# Side-chain replacements in a minibinder for a putative pre-16S rRNA nuclease

The target is a putative pre-16S rRNA nuclease from Actinomycetota.

Target sequence: MKALALDLGRARTGVAVSDPTGTLVRPLPVIREVDGPGGAAELDAVIAREAPEVIVIGQPLLMSGEAGEQAHHASSFAGRLRSRVDARVLLVDERMSTVEAERRARESGSATDIDSLAACVILEVWLAAQQEAA

Starting binder sequence: NMSQVDYMLEGEKMARRLIEKYGGDFDKAFEELKKEAKELLEKNGITNEEEQKRYIEQFKYFLEEALKKLQQ

Here is the predicted structure of the unmutated complex.
Amino acid sequence: MKALALDLGRARTGVAVSDPTGTLVRPLPVIREVDGPGGAAELDAVIAREAPEVIVIGQPLLMSGEAGEQAHHASSFAGRLRSRVDARVLLVDERMSTVEAERRARESGSATDIDSLAACVILEVWLAAQQEAA
Amino acid sequence: NMSQVDYMLEGEKMARRLIEKYGGDFDKAFEELKKEAKELLEKNGITNEEEQKRYIEQFKYFLEEALKKLQQ
Repeated sequence: MKALALDLGRARTGVAVSDPTGTLVRPLPVIREVDGPGGAAELDAVIAREAPEVIVIGQPLLMSGEAGEQAHHASSFAGRLRSRVDARVLLVDERMSTVEAERRARESGSATDIDSLAACVILEVWLAAQQEAA
Repeated sequence: NMSQVDYMLEGEKMARRLIEKYGGDFDKAFEELKKEAKELLEKNGITNEEEQKRYIEQFKYFLEEALKKLQQ
């Protein structure tokens, strides 16, 4: 199953994609201002090119588990995206993904953009959960 | 206990090191990458050849990207 993950942000959105088997993840270039016309067109082009079956969007819940402004923004974005794509669009809990991505980037010396590395982490966590559900 | 992101990051690091070691000679760097990637994968229990090939293709992509950056 080919999946695409988004680490949604107002100015920069991290992007990652899996291979068709869901075994590997790789980062894609960050999309700037994804809610704007240019950013939306760029995202649509990435989705058309990669042809994912599933798109997972990180939902940055508060540590209490409640949805704050950013989580509501993610839910609204997911709703709009569902109207434009054939892929299944899911929201996933990503409260720790950015912190984990930053830690891994520092330890590895990676040249990958931190936002797209966070998208890789979101995707990895989601893929692992699918294997356990099977 | 390497996750998919761990393998991705190891492959990226390996590619950067090897492309620089061989002065941008892609073919030499890729031959060494295949050997080091196979060692890494087998050390972590990945012995299936088709699975190894998928990882090596991903690492090859990182080698291509590292070459582009070296030439800039």

All structures and outcomes described here are computed predictions, and none comes from a laboratory measurement.

## Gln4His/Leu9Tyr

Both replacements fall in helix 1 of the starting binder, the first baseline. Gln4 rests on target Val25 and hydrogen-bonds through its backbone to target Glu124, while Leu9 lies against target Arg104, Ser108 and Leu117. The mutant is predicted to weaken binding greatly. It has no reliable docked position, possibly because one or both rings fit poorly.

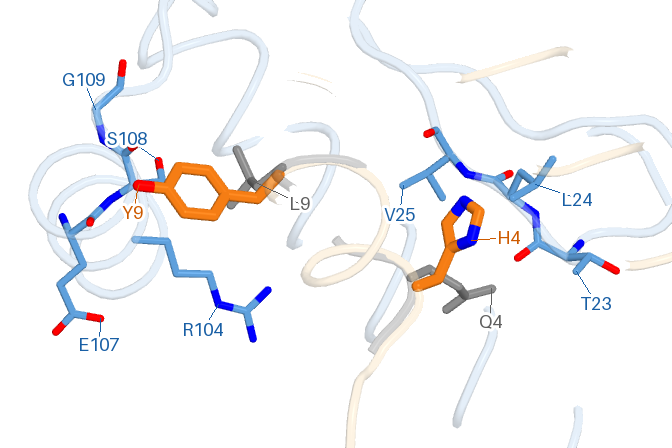
Gln4His/Leu9Tyr overlaid on the baseline pose, with old side chains gray, new ones orange and target residues, including Val25, Arg104 and Ser108, blue. Each close-up shows one of several predicted models, with close polar atoms joined by dashes; the text goes by what most predictions agree on, which may be fewer bonds.

## Glu12Ala/Arg54Thr

Binder Glu12 hydrogen-bonds to target Ser110 and Thr112, and Arg54, in helix 3, touches target Thr21. Shortening both is predicted to weaken binding, and the binder's placement becomes uncertain. Alanine cannot make glutamate's side-chain hydrogen bonds and threonine lacks arginine's reach, so either could contribute.

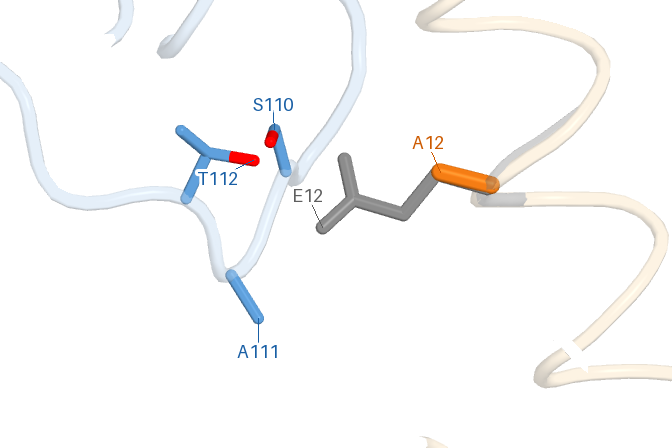
Glu12Ala overlaid on the baseline pose beside target Ser110, Ala111 and Thr112.

## Val5Ile/Arg16His/Gln58Tyr

Binder Val5 sits among target Arg104, Cys120, Val121 and Glu124, and Arg16 hydrogen-bonds to the backbone of target Gly109. In helix 3, Gln58 touches target Leu24 and Arg26 and bonds to the Val25 backbone. Together the replacements are predicted to weaken binding. No dependable pose emerges; histidine may be too short to reach Gly109, but its effect is not isolated.

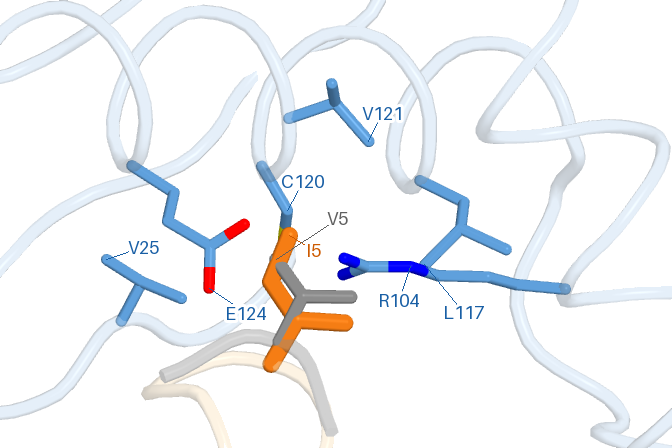
Val5Ile among target Arg104, Cys120, Val121 and Glu124.

## Val5Leu/Arg16Lys/Gln58His

The same binder positions change again: Val5 against the target's Cys120 helix, Arg16 at its Gly109 loop and Gln58 along its Val25 strand. This combination is predicted to weaken binding severely and leaves the complex poorly defined. Leucine branches farther from the backbone than valine and may fit badly, though the other replacements could matter as much.

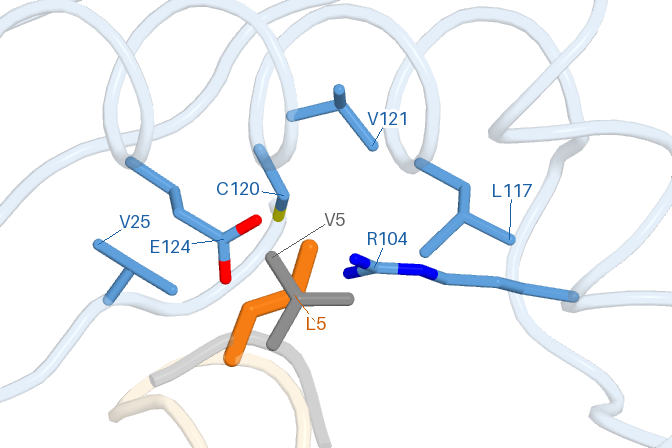
Val5Leu overlaid on the baseline pose near target Arg104, Cys120, Val121 and Glu124.

## Gln4Ile/Val5Ile/Ala66Ser

Binder Gln4 touches target Val25, Val5 lies against the target's Cys120 helix, and Ala66 in helix 3 has no lasting contact. Predicted binding is essentially unchanged, so the baseline stands.

Ile4 meets target Leu24 and Val25, and Ile5 keeps valine's neighbors, but neither retains the backbone bond to Glu124. Binder Glu12, Tyr55 and Gln58 also lose some contacts. Added nonpolar packing may offset these losses.

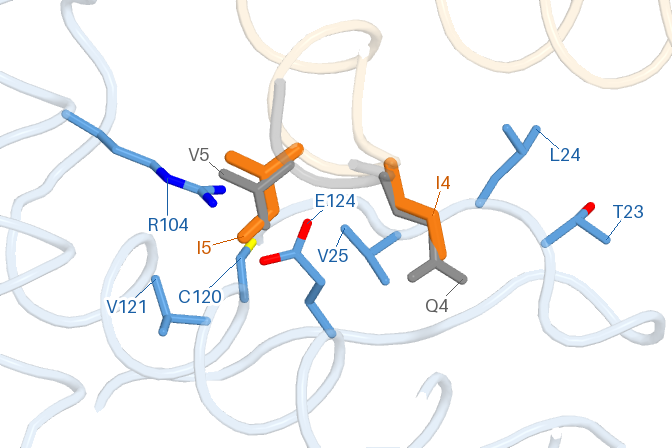
Gln4Ile/Val5Ile with target Leu24, Val25, Cys120 and Glu124.

## Asp6Glu

Binder Asp6, in helix 1, only grazes target Arg104 and Glu124. Lengthening it by a methylene is predicted to weaken binding sharply, with no trustworthy pose remaining. The faint original contacts do not explain so large an effect.

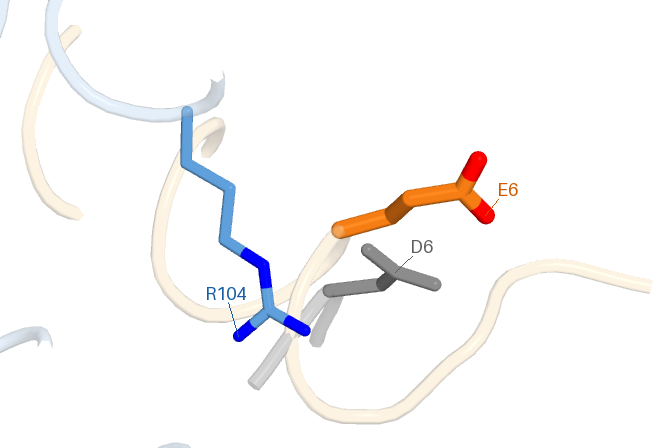
Asp6Glu beside target Arg104.

## Gln4Arg/Gln58Val

Binder Gln4 and Gln58 both adjoin target Val25, the former by packing and the latter by a hydrogen bond to its backbone. The pair of replacements leaves predicted binding about the same and is not adopted.

Arg4 hydrogen-bonds to target Gln131 and the Gly22 backbone, and lies along Thr23, Val25, Glu124 and Leu127. Val58 keeps only target Leu24, while binder Glu12 loses bonds to target Ser110 and Thr112. The gains and losses plausibly cancel.

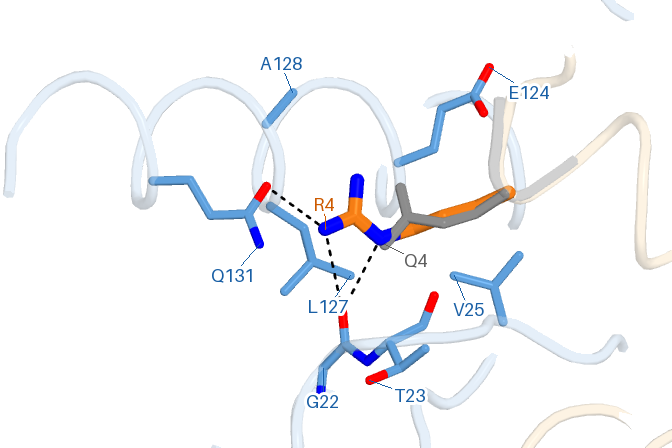
Gln4Arg with target Gly22, Thr23, Val25, Glu124, Leu127 and Gln131.

## Ser3Gln

Binder Ser3, just before helix 1, hydrogen-bonds to target Glu124. Glutamine here is predicted to weaken binding drastically, and the binder cannot be placed with confidence. Serine often caps the start of a helix, and a longer side chain may preserve neither that role nor the close bond to Glu124.

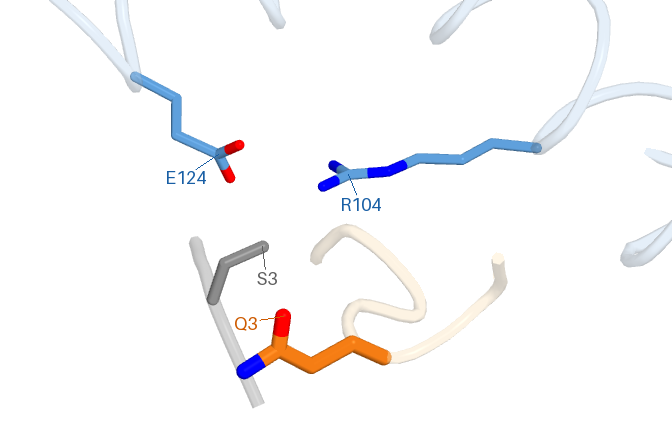
Ser3Gln overlaid on the baseline pose near target Arg104 and Glu124.

## Met8Val/Tyr61Trp

Binder Met8, in helix 1, contacts target Val25, Pro27 and Cys120, whereas Tyr61 in helix 3 makes no persistent contact. This mutant is predicted to strengthen binding and becomes the baseline.

Val8 retains target Val25 and Pro27, and Trp61 reaches target Arg26. Binder Glu12 and Lys13 gain packing against target Ala111 and Ser110, respectively, although the Glu12 bond to Thr112 and the Gln58 contact with Arg26 disappear. The broad indole may cover Arg26 well and the compact valine may let helix 1 settle, but their contributions cannot be separated.

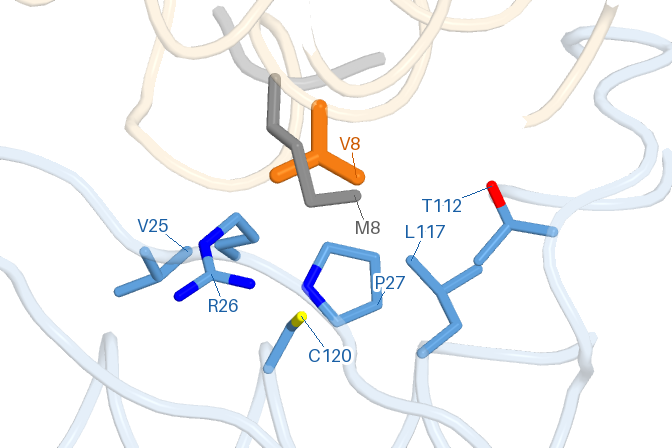
Met8Val with target Val25, Pro27 and Cys120.

## Gln4Ile

In the new baseline, binder Gln4 hydrogen-bonds to the backbones of target Gly22 and Thr23 and rests against Thr23 and Val25. Isoleucine is predicted to strengthen binding and is carried forward.

Ile4 gives up the side-chain hydrogen bonds, packs against target Val25 and Glu124, and keeps its backbone bond to Glu124. Nonpolar packing beside Val25 appears to be worth more than glutamine's polar contacts. In the earlier Gln4Ile mutant, the accompanying replacements or the different baseline may have masked this benefit.

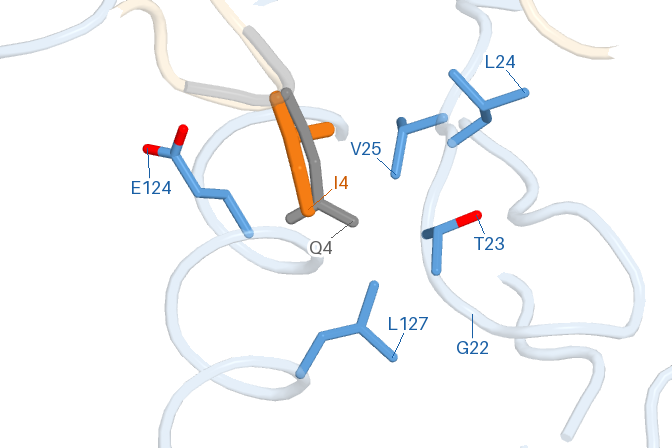
Gln4Ile with target Gly22, Thr23, Val25 and Glu124.

## Glu12Gly/Lys13Asp/Tyr55Leu

Binder Glu12 and Lys13 hold the target loop from Ser108 to Ala111 through hydrogen bonds and packing, and Tyr55 in helix 3 covers target Leu24. The mutant is predicted to weaken binding greatly and yields no credible pose. Glycine removes a side chain and destabilizes helices, while aspartate cannot donate lysine's hydrogen bond, so a lost grip on the loop is a likely contributor.

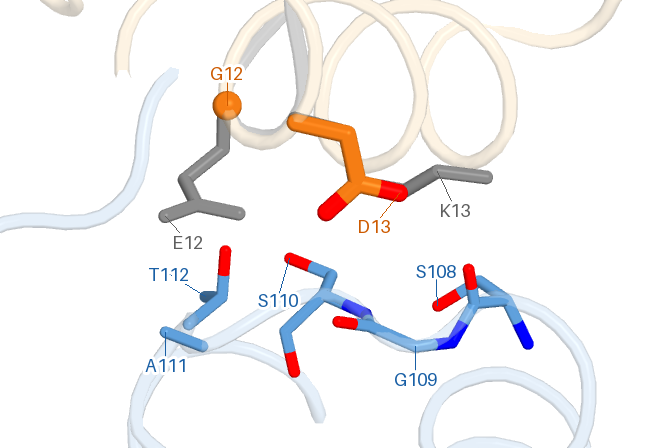
Glu12Gly/Lys13Asp overlaid on the baseline pose along target Ser108 to Thr112.

## Leu9Ser/Tyr55Asn

Binder Leu9 fills the space among target Arg104, Ser108, Ser110 and Leu117, and Tyr55 lies on target Leu24. These replacements are predicted to weaken binding substantially, leaving the docking unresolved. Each puts a small polar group in place of a larger packing side chain, probably uncovering a target leucine.

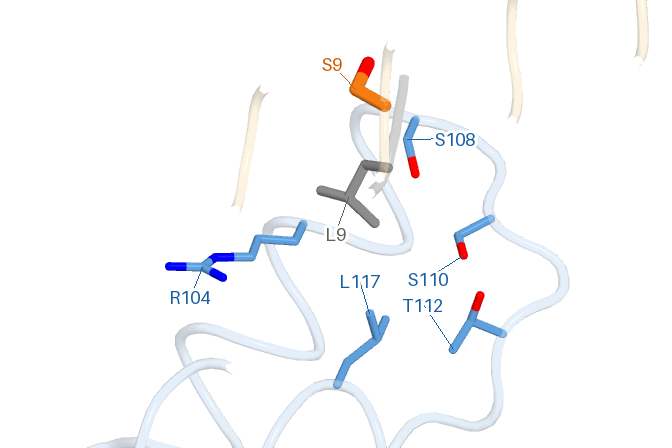
Leu9Ser with target Arg104, Ser108, Ser110 and Leu117.

## Val5Ser

Binder Val5 nestles against target Cys120, Val121, Arg104 and Glu124. Serine alone is predicted to weaken binding severely, and no well-defined complex remains. Its hydroxyl probably cannot replace valine's methyl groups against Cys120 and Val121, which agrees with the tolerance of isoleucine in Gln4Ile/Val5Ile/Ala66Ser.

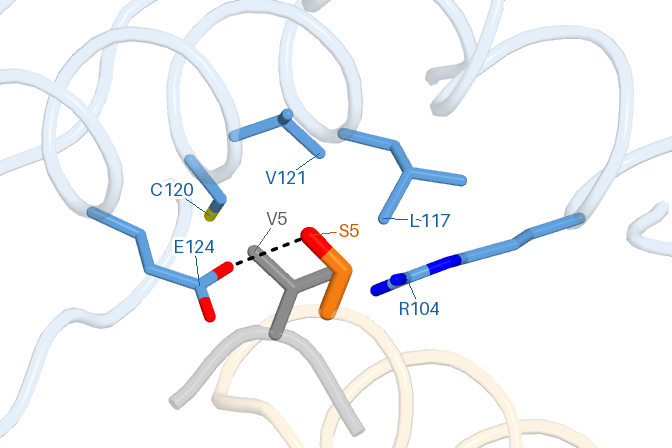
Val5Ser with target Arg104, Cys120, Val121 and Glu124.

## Glu20Lys/Gln58Tyr/Ala66Ser

Binder Gln58 touches target Leu24 and hydrogen-bonds to the Val25 backbone, while Glu20 in helix 1 and Ala66 have no stable target contacts. The combination is predicted to strengthen binding greatly and becomes the baseline.

Tyr58 spans target Leu24, Val25 and Arg26 while preserving the hydrogen bond; Lys20 and Ser66 stay off the interface. Binder Asp6 and Arg54 gain salt bridges to target Arg104 and Asp19, respectively, and Ile4 reaches target Leu127. Wider coverage of the strand is a plausible cause, but tyrosine is not tested alone. Its earlier appearance in a mutant with weaker predicted binding suggests that context matters.

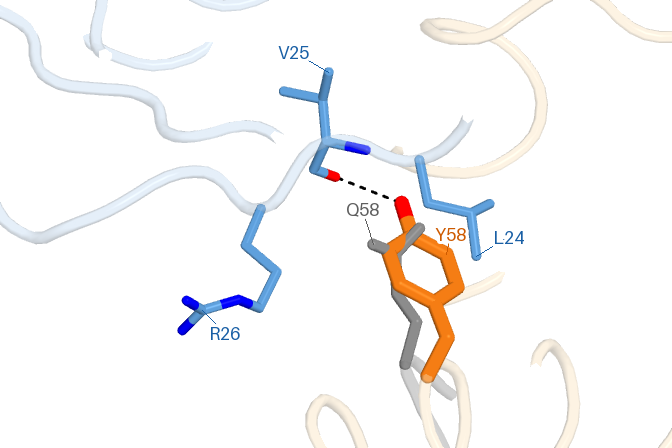
Gln58Tyr against target Leu24, Val25 and Arg26.

## Tyr7Phe/Arg16Tyr/Tyr55Glu

Binder Tyr7 in helix 1 just brushes target Leu24, which Tyr55 covers. Arg16 bonds to the backbone of target Gly109 and touches Ala111. The mutant is predicted to weaken binding considerably, with no convincing placement. A carboxylate is probably a poor partner for Leu24, and tyrosine may not reproduce arginine's bond to the loop.

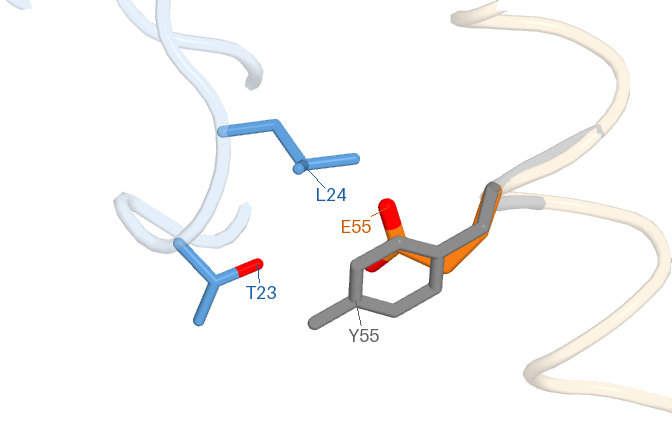
Tyr55Glu overlaid on the baseline pose beside target Thr23 and Leu24.

## Ile4Ala/Val8Ile/Tyr55Arg

Binder Ile4 contacts target Thr23, Val25, Glu124 and Leu127; Val8 contacts target Val25, Pro27 and Cys120; and Tyr55 contacts target Leu24. Replacing all three is predicted to weaken binding greatly.

Ala4 retains only Glu124, Ile8 trades Val25 for Leu117, and Arg55 still touches Leu24. Binder Ser3 loses its bonds to target Arg104 and Glu124, and Val5 leaves Arg104, although Glu12 gains loop contacts. The start of helix 1 seems to loosen as positions 4 and 8 let go of target Val25.

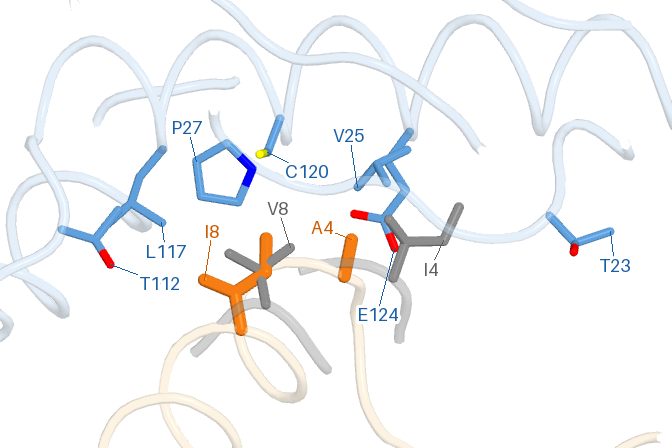
Ile4Ala/Val8Ile with target Thr23, Val25, Pro27, Leu117, Cys120 and Glu124.

## Ile4Phe/Asp6Glu/Leu9Phe

Binder Ile4 lies between target Val25 and Leu127, Asp6 forms a salt bridge with target Arg104, and Leu9 adjoins target Arg104 and Leu117. This set is predicted to weaken binding sharply and gives no reliable pose. The rings may crowd the interface, but Asp6Glu alone had a similar effect on the starting design and could suffice.

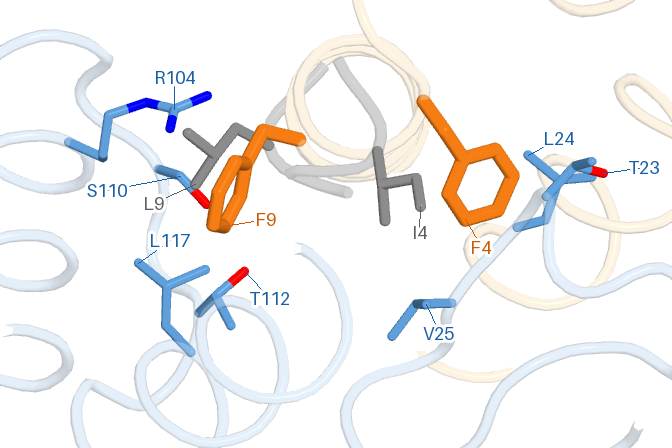
Ile4Phe/Leu9Phe overlaid on the baseline pose near target Val25, Arg104 and Leu117.

## Ile4Tyr/Val5Arg

Binder Ile4 packs against target Val25 and Leu127, and Val5 against target Cys120 and Val121; both bond through their backbones to Glu124. The replacements are predicted to weaken binding severely, and the binder's position is again indeterminate. Arginine would bring bulk and charge to a largely nonpolar site near target Arg104, and tyrosine may add crowding.

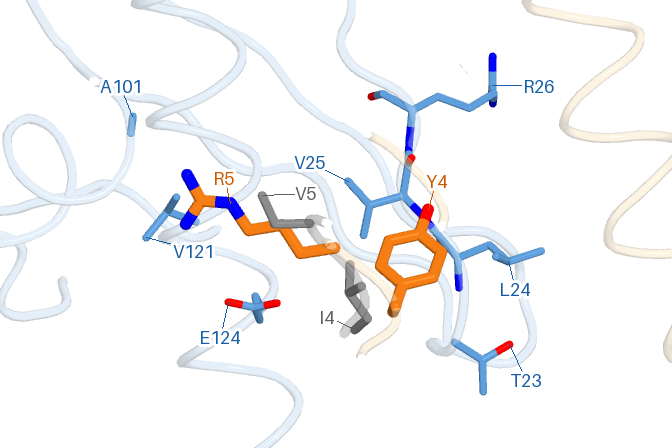
Ile4Tyr/Val5Arg overlaid on the baseline pose near target Val25, Val121 and Glu124.

## Final design and target preferences

The best design is Gln4Ile/Met8Val/Glu20Lys/Gln58Tyr/Tyr61Trp/Ala66Ser. It has a confidently modelled interface and is predicted to bind far more strongly than the starting binder.

Final binder sequence: NMSIVDYVLEGEKMARRLIKKYGGDFDKAFEELKKEAKELLEKNGITNEEEQKRYIEYFKWFLEESLKKLQQ

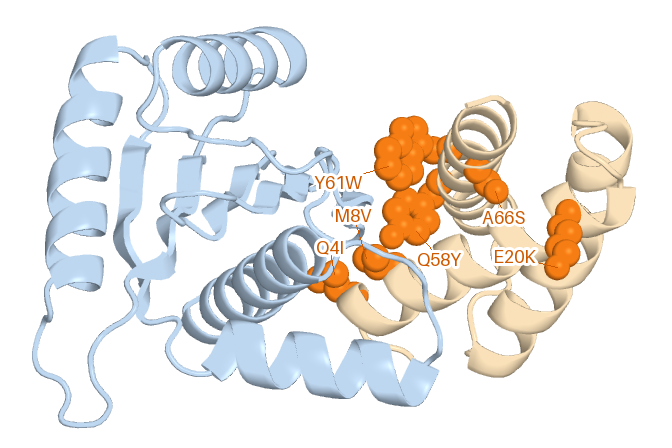
The final complex, with the target pale blue, the binder pale orange and side chains that differ from the start shown as orange spheres.

The predictions favor aliphatic side chains on binder helix 1. Ile4, Val5, Val8 and Leu9 together cover target Val25, Pro27, Leu117, Cys120, Val121 and Leu127, with the clearest evidence at positions 4 and 5. Polar residues border this patch: binder Ser3 and Asp6 engage target Glu124 and Arg104, while Glu12, Lys13 and Arg16 hydrogen-bond to the target loop from Ser108 to Ala111.

On binder helix 3, the predictions favor aromatic Tyr55, Tyr58, Trp61 and Phe62 along target Leu24 to Pro27, with Arg54 pairing with target Asp19. Support here is less direct, since Phe62 is never varied and the others change only in combination.

Single replacements argue against glutamine at binder position 3, serine at 5 and glutamate at 6. Combined replacements suggest, less firmly, avoiding rings at 4 and 9, small side chains at 4, 9 and 12, and the loss of Arg16 or Tyr55.